# Reading a nanobody interface on a bacterial sortilin-domain protein

The surface this nanobody covers is a patch of β-strands, with hydrophobic side chains and accessible backbone, bordered by loops carrying charged residues. It belongs to a bacterial sortilin N-terminal domain-containing protein, of which the sequence below may be a single domain.

Target: MGGLPTRRTVNGFAVNPENPKVMFAAMRDGLFRSADAGESWKPVAKEIKNMAAVAVNPKQTDEVYAASEDGTLYVSTDGGTTWTERR

Starting nanobody: QVQLQESGGGLVQAGGSLRLSCAASGTLSSSYITGWYRQAPGKQREWVAGITNGGNTMYADFVKGRFTISRDNAKNTVFLQMNSLKPEDTAVYYCNRFDFDSGGKGTPWGKGTQVTVSS

The two are predicted to dock like this:
């Protein structure tokens, strides 16, 4: 029976509005990116965990933002291929 | 081993409604995204809408509020409610599910369900 907050819940979901083959999923296991409209997904980096949210900047879709459950922010400026912690 | 079955397509007049179903069976993970896709003759398959096991939804821009994706966890079924249908919505509709516990592979494409919207 699902529905409880667990490490297995996909907490965030975002799609690039200018290129909807590019998608992002945020969950406790990490931040995942698809380049094939959700047919397959890969983690963006092994060290990024406990993700709560992800969003694409609709005015500049190469900018993608993600936030962990503890409030740590991550930013990509290359469409979600590489990520840096914002601090 | 997840199996998906699309149903609910048919012939409707423009302005009409249809509800598509994507029934999942087999051993199902709790960590997934299900998407609806469509392919019209002579065009590439395109993403229509998606829903996560957490209830997050996203829609392609062309949907413009006409379609609603939802799920029924008790029956392992994802729905696409399609309202205000237009002839350009005519296509074979497919669902596909990605299970994050499955090692990075989604379900194979099924036969889909034909939606035909007459003017």
């Amino acid at each position: 029976m699902g529905g409880l907050p667990t490490r297995r819940t996909v907490n965030g979901f975002a799609v690039n509005p200018e290129n909807p083959k590019v998608m992002f999923a945020a969950m406790r296991d990490g931040l995942f990116r698809s380049a094939d409209a959700g047919e397959s997904w890969k983690p963006v980096a092994k060290e990024i965990k406990n993700m709560a949210a992800v969003a694409v900047n609709p005015k500049q879709t190469d900018e993608v933002y993600a936030a962990s459950e503890d409030g740590t922010l991550y930013v990509s400026t290359d469409g979600g291929t590489t990520w840096t912690e914002r601090r | 081993q997840v199996q998906l079955q699309e149903s609910g397509g048919g012939l409707v007049q423009a302005g009409g409604s249809l509800r598509l179903s994507c029934a999942a069976s087999g051993t199902l993970s709790s960590s997934y995204i299900t998407g609806w896709y469509r392919q019209a003759p002579g065009k590439q398959r395109e993403w229509v809408a998606g829903i996560t096991n957490g209830g997050n939804t996203m829609y392609a821009d062309f949907v413009k509020g006409r379609f609603t994706i939802s799920r029924d966890n008790a029956k392992n079924t994802v729905f696409l409610q399609m309202n205000s249908l237009k002839p350009e919505d005519t296509a074979v509709y497919y669902c596909n599910r990605f299970d994050f516990d499955s090692g990075g592979k989604g379900t194979p494409w099924g036969k889909g369900t034909q939606v035909t919207v007459s003017s």

Numbering runs sequentially along each chain and follows no antibody scheme. All structures and changes in binding here are computed, not measured. Each variant is built on and compared with the template, the best design so far, and its mutations carry forward only if predicted binding improves. Mutations are always in the binder.

## CDR2 along the target's strand

In this variant, N53→A + M58→V makes the binder less sticky toward the target, as modelled. In CDR2, N53 hydrogen-bonds to the backbone of target R8 and V10, while alanine holds no steady contact. V58 keeps target F13 and V15 but loses A14. A new hydrogen bond from binder N56 to the target's N11 backbone apparently cannot compensate.

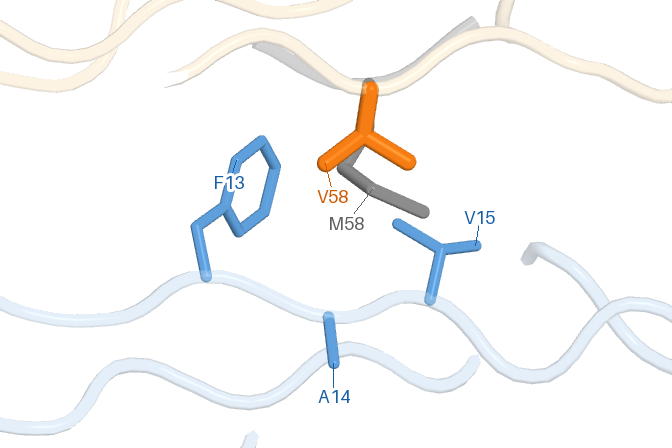
M58→V beside target F13, A14 and V15, with the old side chain gray, the new one orange and target residues blue. Each close-up shows one of several predicted models, with close polar atoms joined by dashes; the text follows the consensus of the predictions, so the two can differ.

M58→Y + G106→N is worth a look, because it is predicted to impair binding severely. No reliable pose emerges. A rigid ring may fit poorly where flexible methionine lies across target F13, A14 and V15, although the CDR3 mutation near target E39 could also contribute.

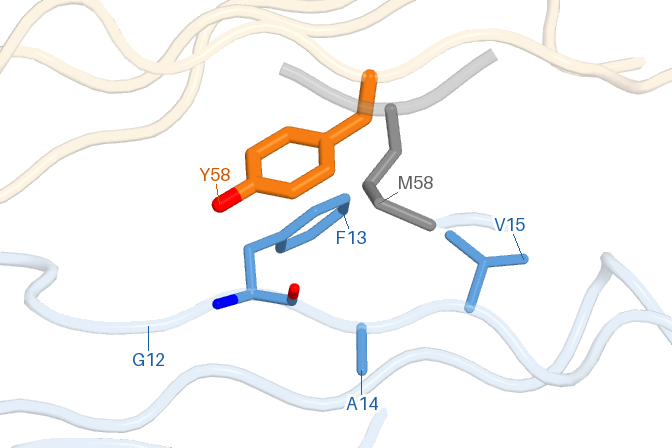
M58→Y with target G12, F13, A14 and V15.

Next comes Y32→F + G50→K, predicted to be far looser than the template. The model cannot place this binder with confidence. Y32 in CDR1 only grazes target V10, and G50 in CDR2 grazes target F13. Lysine may crowd that ring and bury a charge.

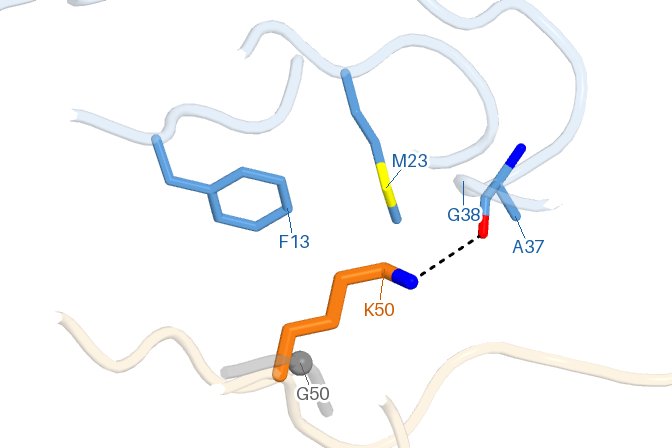
G50→K with target F13, M23, A37 and G38.

Here N56→R + G106→R raises predicted binding, and the variant becomes the template. R106 packs against target E39, which glycine hardly reached, while R56 only brushes target V10, N11 and F13. A long, positive side chain plausibly suits the acidic E39, but either arginine could be responsible.

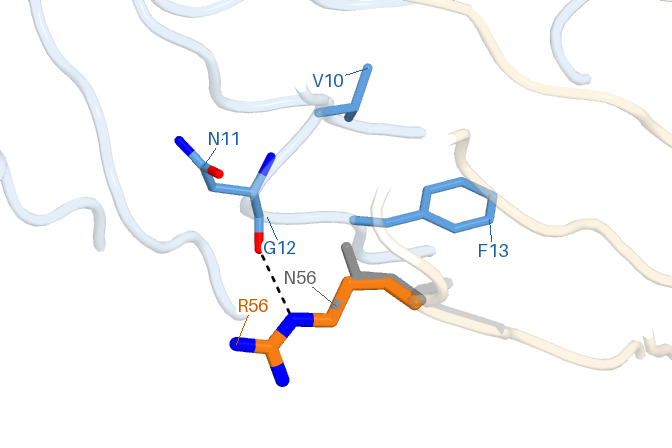
N56→R with target V10, N11, G12 and F13.

## The hydrophobic patch and its rim

Our calculations indicate that S31→E + M58→N strongly disfavors complex formation. They yield no dependable pose. S31 in CDR1 lightly touches target R8, T9, V10 and M27, where glutamate may be too large, and position 58 gives up its methionine. This pair alone cannot tell us which matters.

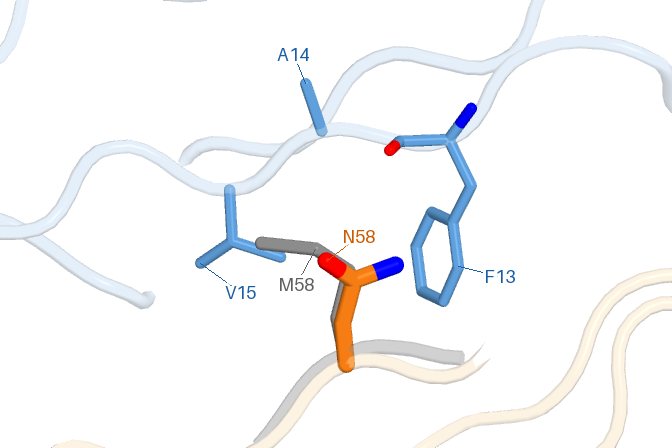
M58→N, laid onto the template's pose, with target F13, A14 and V15.

G50→S + R56→T renders the modelled binder much less sticky. Both new side chains pack on target F13, while binder M58 loses target A14. More contact need not mean a better fit: even a small side chain at 50 may shift how the binder sits on the ring.

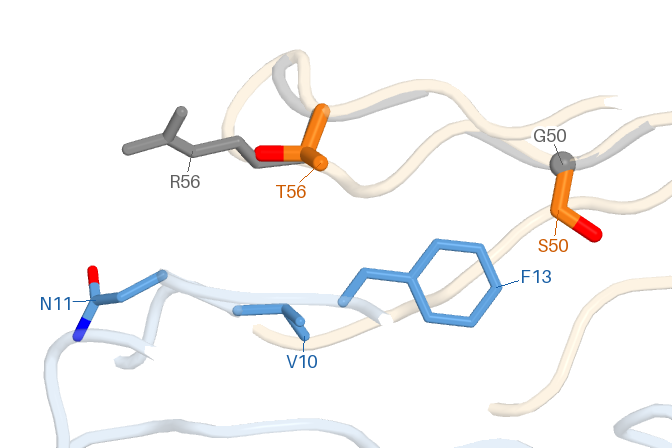
R56→T and G50→S with target V10, N11 and F13.

T52→F + F100→I deserves a look, as it greatly impairs predicted binding. The pose becomes uncertain. T52 hydrogen-bonds to the target's V10 backbone, which a phenylalanine side chain cannot do. F100 in CDR3 packs among target V10, A25, M27, F32 and W41, a hydrophobic pocket that isoleucine may fill poorly.

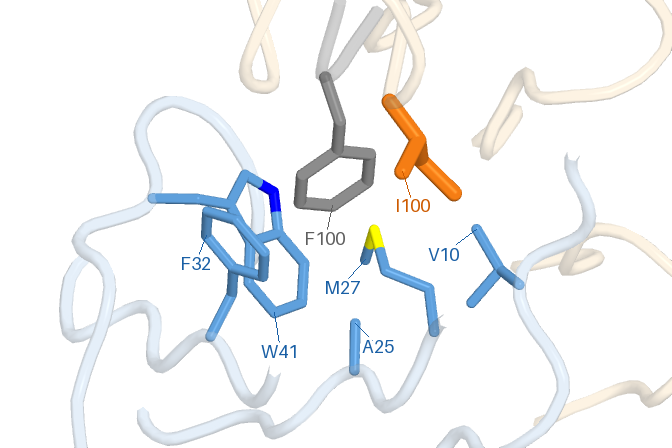
F100→I, laid onto the template's pose, with target V10, A25, M27, F32 and W41.

Now take R56→F + F98→Y, predicted to be looser than the template. F56 packs on target N11, and Y98 in CDR3 keeps phenylalanine's contacts with target E39, S40 and W41. These contacts do not explain the decline.

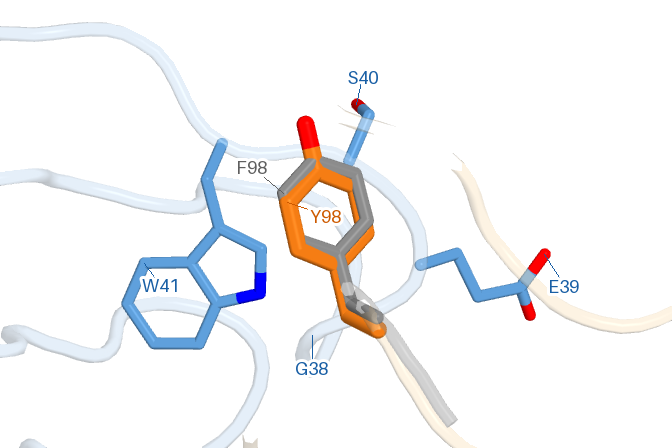
F98→Y with target G38, E39, S40 and W41.

Here L28→I + M58→N raises computed binding, giving a new template. N58 hydrogen-bonds to the target's F13 backbone and still packs on F13 and V15. Binder Y37, W47 and R56 gain packing on target E39, A37 and F13, respectively. Position 28 in CDR1 makes no steady contact either way, so N58 is the likelier cause, which also casts suspicion on E31 in the earlier pairing.

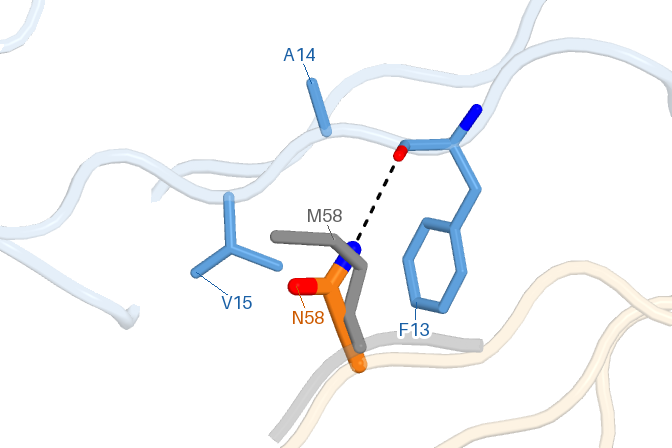
M58→N with target F13, A14 and V15.

## Around the target's R8 loop

Our calculations indicate that N53→F + T57→L strongly disfavors the complex. No convincing arrangement is found. Phenylalanine cannot reproduce N53's side-chain hydrogen bonding along the backbone of target R8 and V10. T57, also in CDR2, only skims target F13, so it seems the lesser suspect.

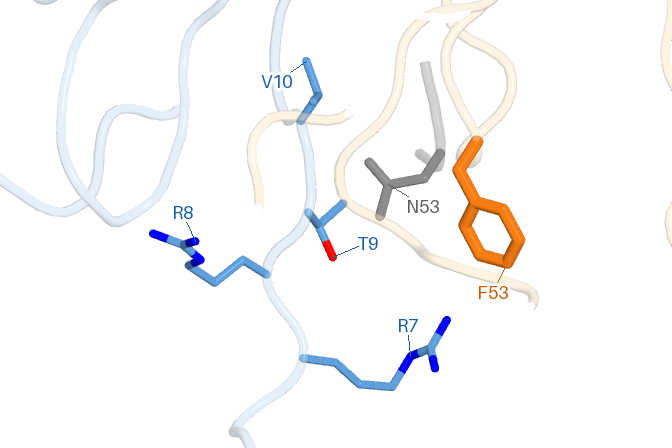
N53→F with target R7, R8, T9 and V10.

In this variant, S31→D + R106→P leaves the binder far less sticky in the prediction. Its placement is unresolved. S31 packs on target R8 and R106 on target E39, so both contacts are at stake. An acid near R8 sounds attractive, but neither acid tried at 31 appears in an improved variant.

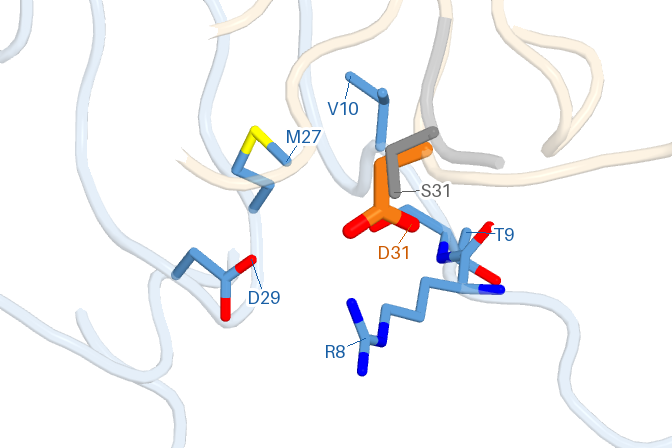
S31→D with target R8, T9, V10, M27 and D29.

S29→E + N53→T merits attention, because it sharply impairs predicted binding. Again there is no trustworthy pose. S29 in CDR1 merely grazes target R7. Threonine is polar, but shorter than asparagine and branched, so it may miss the backbone groups that N53 reaches.

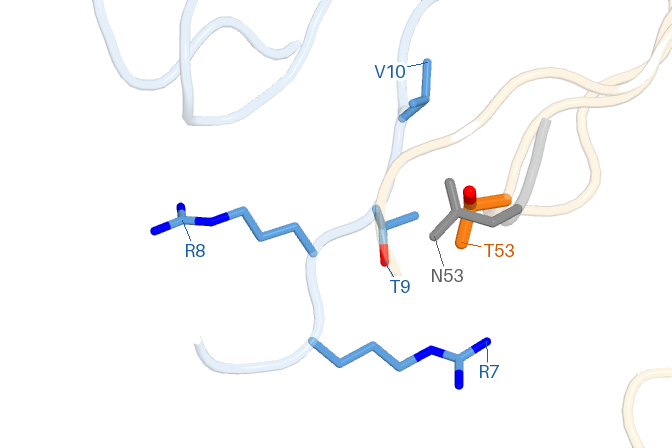
N53→T, laid onto the template's pose, with target R7, R8, T9 and V10.

Consider G55→D + S102→G, predicted to be tighter than the template, which it replaces. Neither position, in CDR2 and CDR3 respectively, touches the target steadily before or after. However, binder G54 gains a backbone-to-backbone hydrogen bond with target V10, suggesting an indirect effect on loop shape.

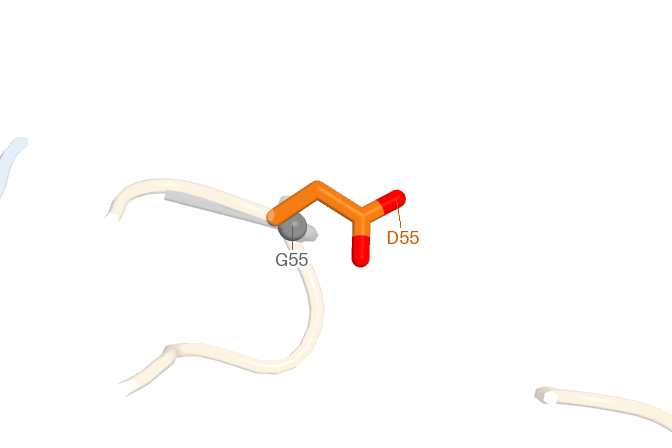
G55→D, with no target residue close enough to be drawn.

## Beside target F13 and W41

Here T52→K + R56→Y lowers predicted binding steeply. The model settles on no clear pose. In the template, T52 and R56 hydrogen-bond to the backbone of target V10 and N11, respectively, and both pack on target F13. A long lysine and a rigid tyrosine probably cannot keep that arrangement.

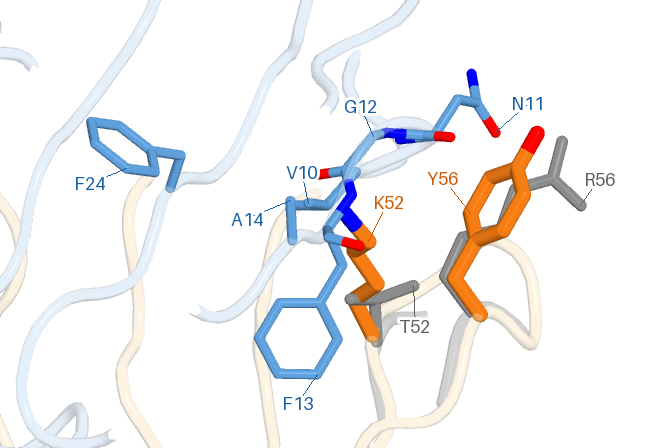
R56→Y and T52→K, laid onto the template's pose, with target V10, N11, G12, F13, A14 and F24.

Our calculations indicate that N58→V + F98→V strongly disfavors complex formation. V58 keeps its packing but loses the hydrogen bond to target F13, and V98 keeps target W41 but loses S40. Framework residues Y37 and W47 also shed packing contacts. A new salt bridge between binder R106 and target E39 does not make up the difference.

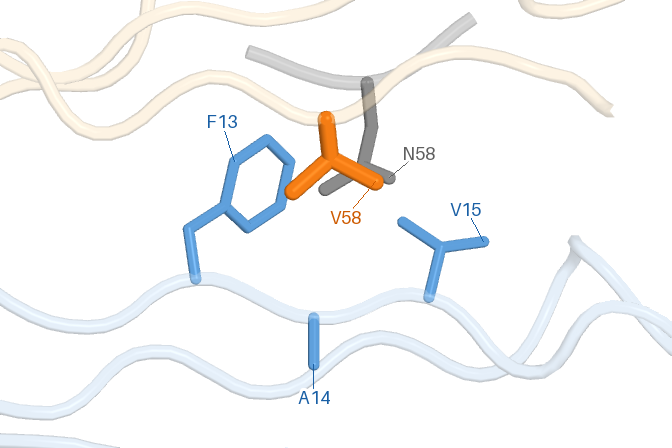
N58→V with target F13, A14 and V15.

N58→L + F100→V makes the binder much less sticky, by prediction. The complex cannot be modelled with confidence. Leucine has no polar group to offer the target's F13 backbone, and valine probably leaves a cavity where F100 meets target V10, M27, F32 and W41.

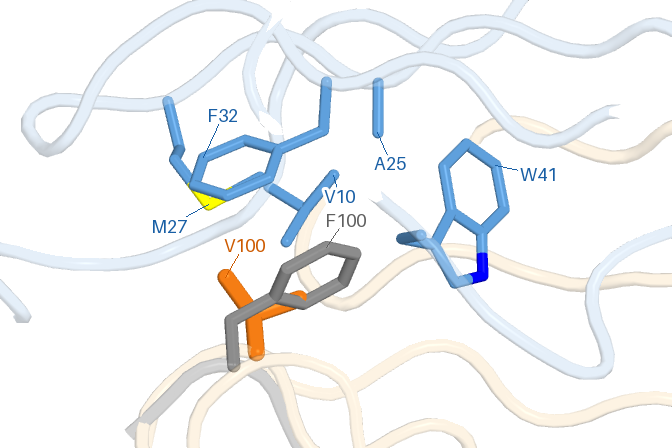
F100→V, laid onto the template's pose, with target V10, A25, M27, F32 and W41.

N58→E + R106→P is worth a look, because it leaves predicted binding about where it was, so the template stays. E58 loses the hydrogen bond but packs on target F13, A14 and V15, while P106 lets go of target E39. Neither lost contact seems indispensable, and D31 becomes the likelier problem in the earlier variant with P106.

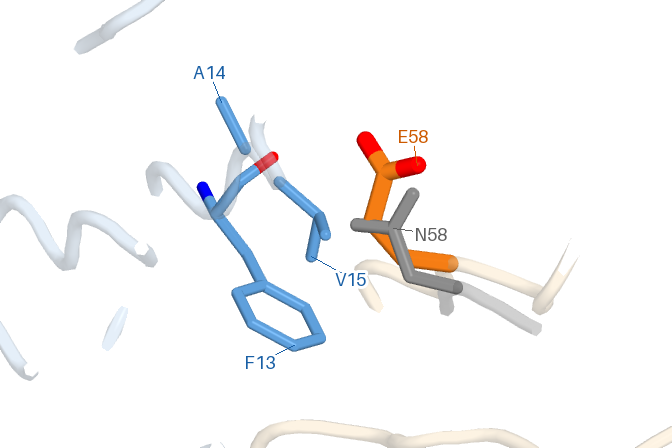
N58→E with target F13, A14 and V15.

Then there is S31→I + R56→L, predicted to be far looser than the template. No pose is well supported. Isoleucine adds branched bulk where serine just brushes target R8, V10 and M27, and leucine cannot supply arginine's side-chain hydrogen bonding near the target's N11 backbone.

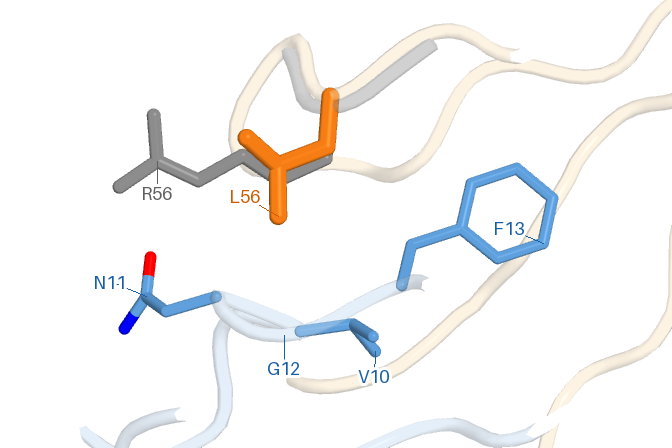
R56→L, laid onto the template's pose, with target V10, N11, G12 and F13.

## The whole interface

The best design carries L28→I + G55→D + N56→R + M58→N + S102→G + G106→R. It is predicted to bind far better than the starting nanobody, with a confidently modelled interface.

Final nanobody: QVQLQESGGGLVQAGGSLRLSCAASGTISSSYITGWYRQAPGKQREWVAGITNGDRTNYADFVKGRFTISRDNAKNTVFLQMNSLKPEDTAVYYCNRFDFDGGGKRTPWGKGTQVTVSS

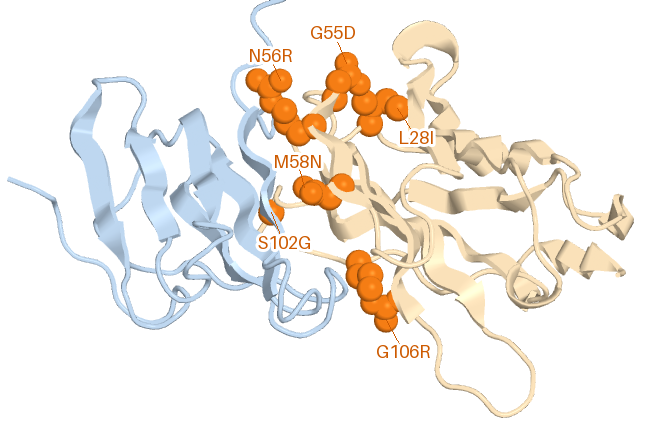
The final complex, with the target pale blue, the binder pale orange and side chains that differ from the start as orange spheres.

Because the mutations came in pairs, preferences at single positions are inferences. The predictions favor a CDR2 that hydrogen-bonds along the target's backbone: binder T52, N53 and G54 to V10, R56 to N11, and N58 to F13. Position 58 has some latitude, since glutamate appears there in a variant with similar predicted binding.

They also favor hydrophobic cover beside this polar edge. Binder F100 sits among target V10, M27, F32 and W41, and F98 lies against target S40 and W41. Binder I33 and W47, never varied, cover target F13 and V15, respectively. At the rim, binder D101 forms a salt bridge with target R8, while binder Y37, R106 and W109 pack on target E39.

The predictions argue against replacing the small binder residues S31 and G50, putting bulk at 52, giving up N53 or R56, or exchanging F98 or F100 for smaller aliphatic residues. What they favor is polar groups that reach the target's backbone and phenylalanine rings on its hydrophobic patch.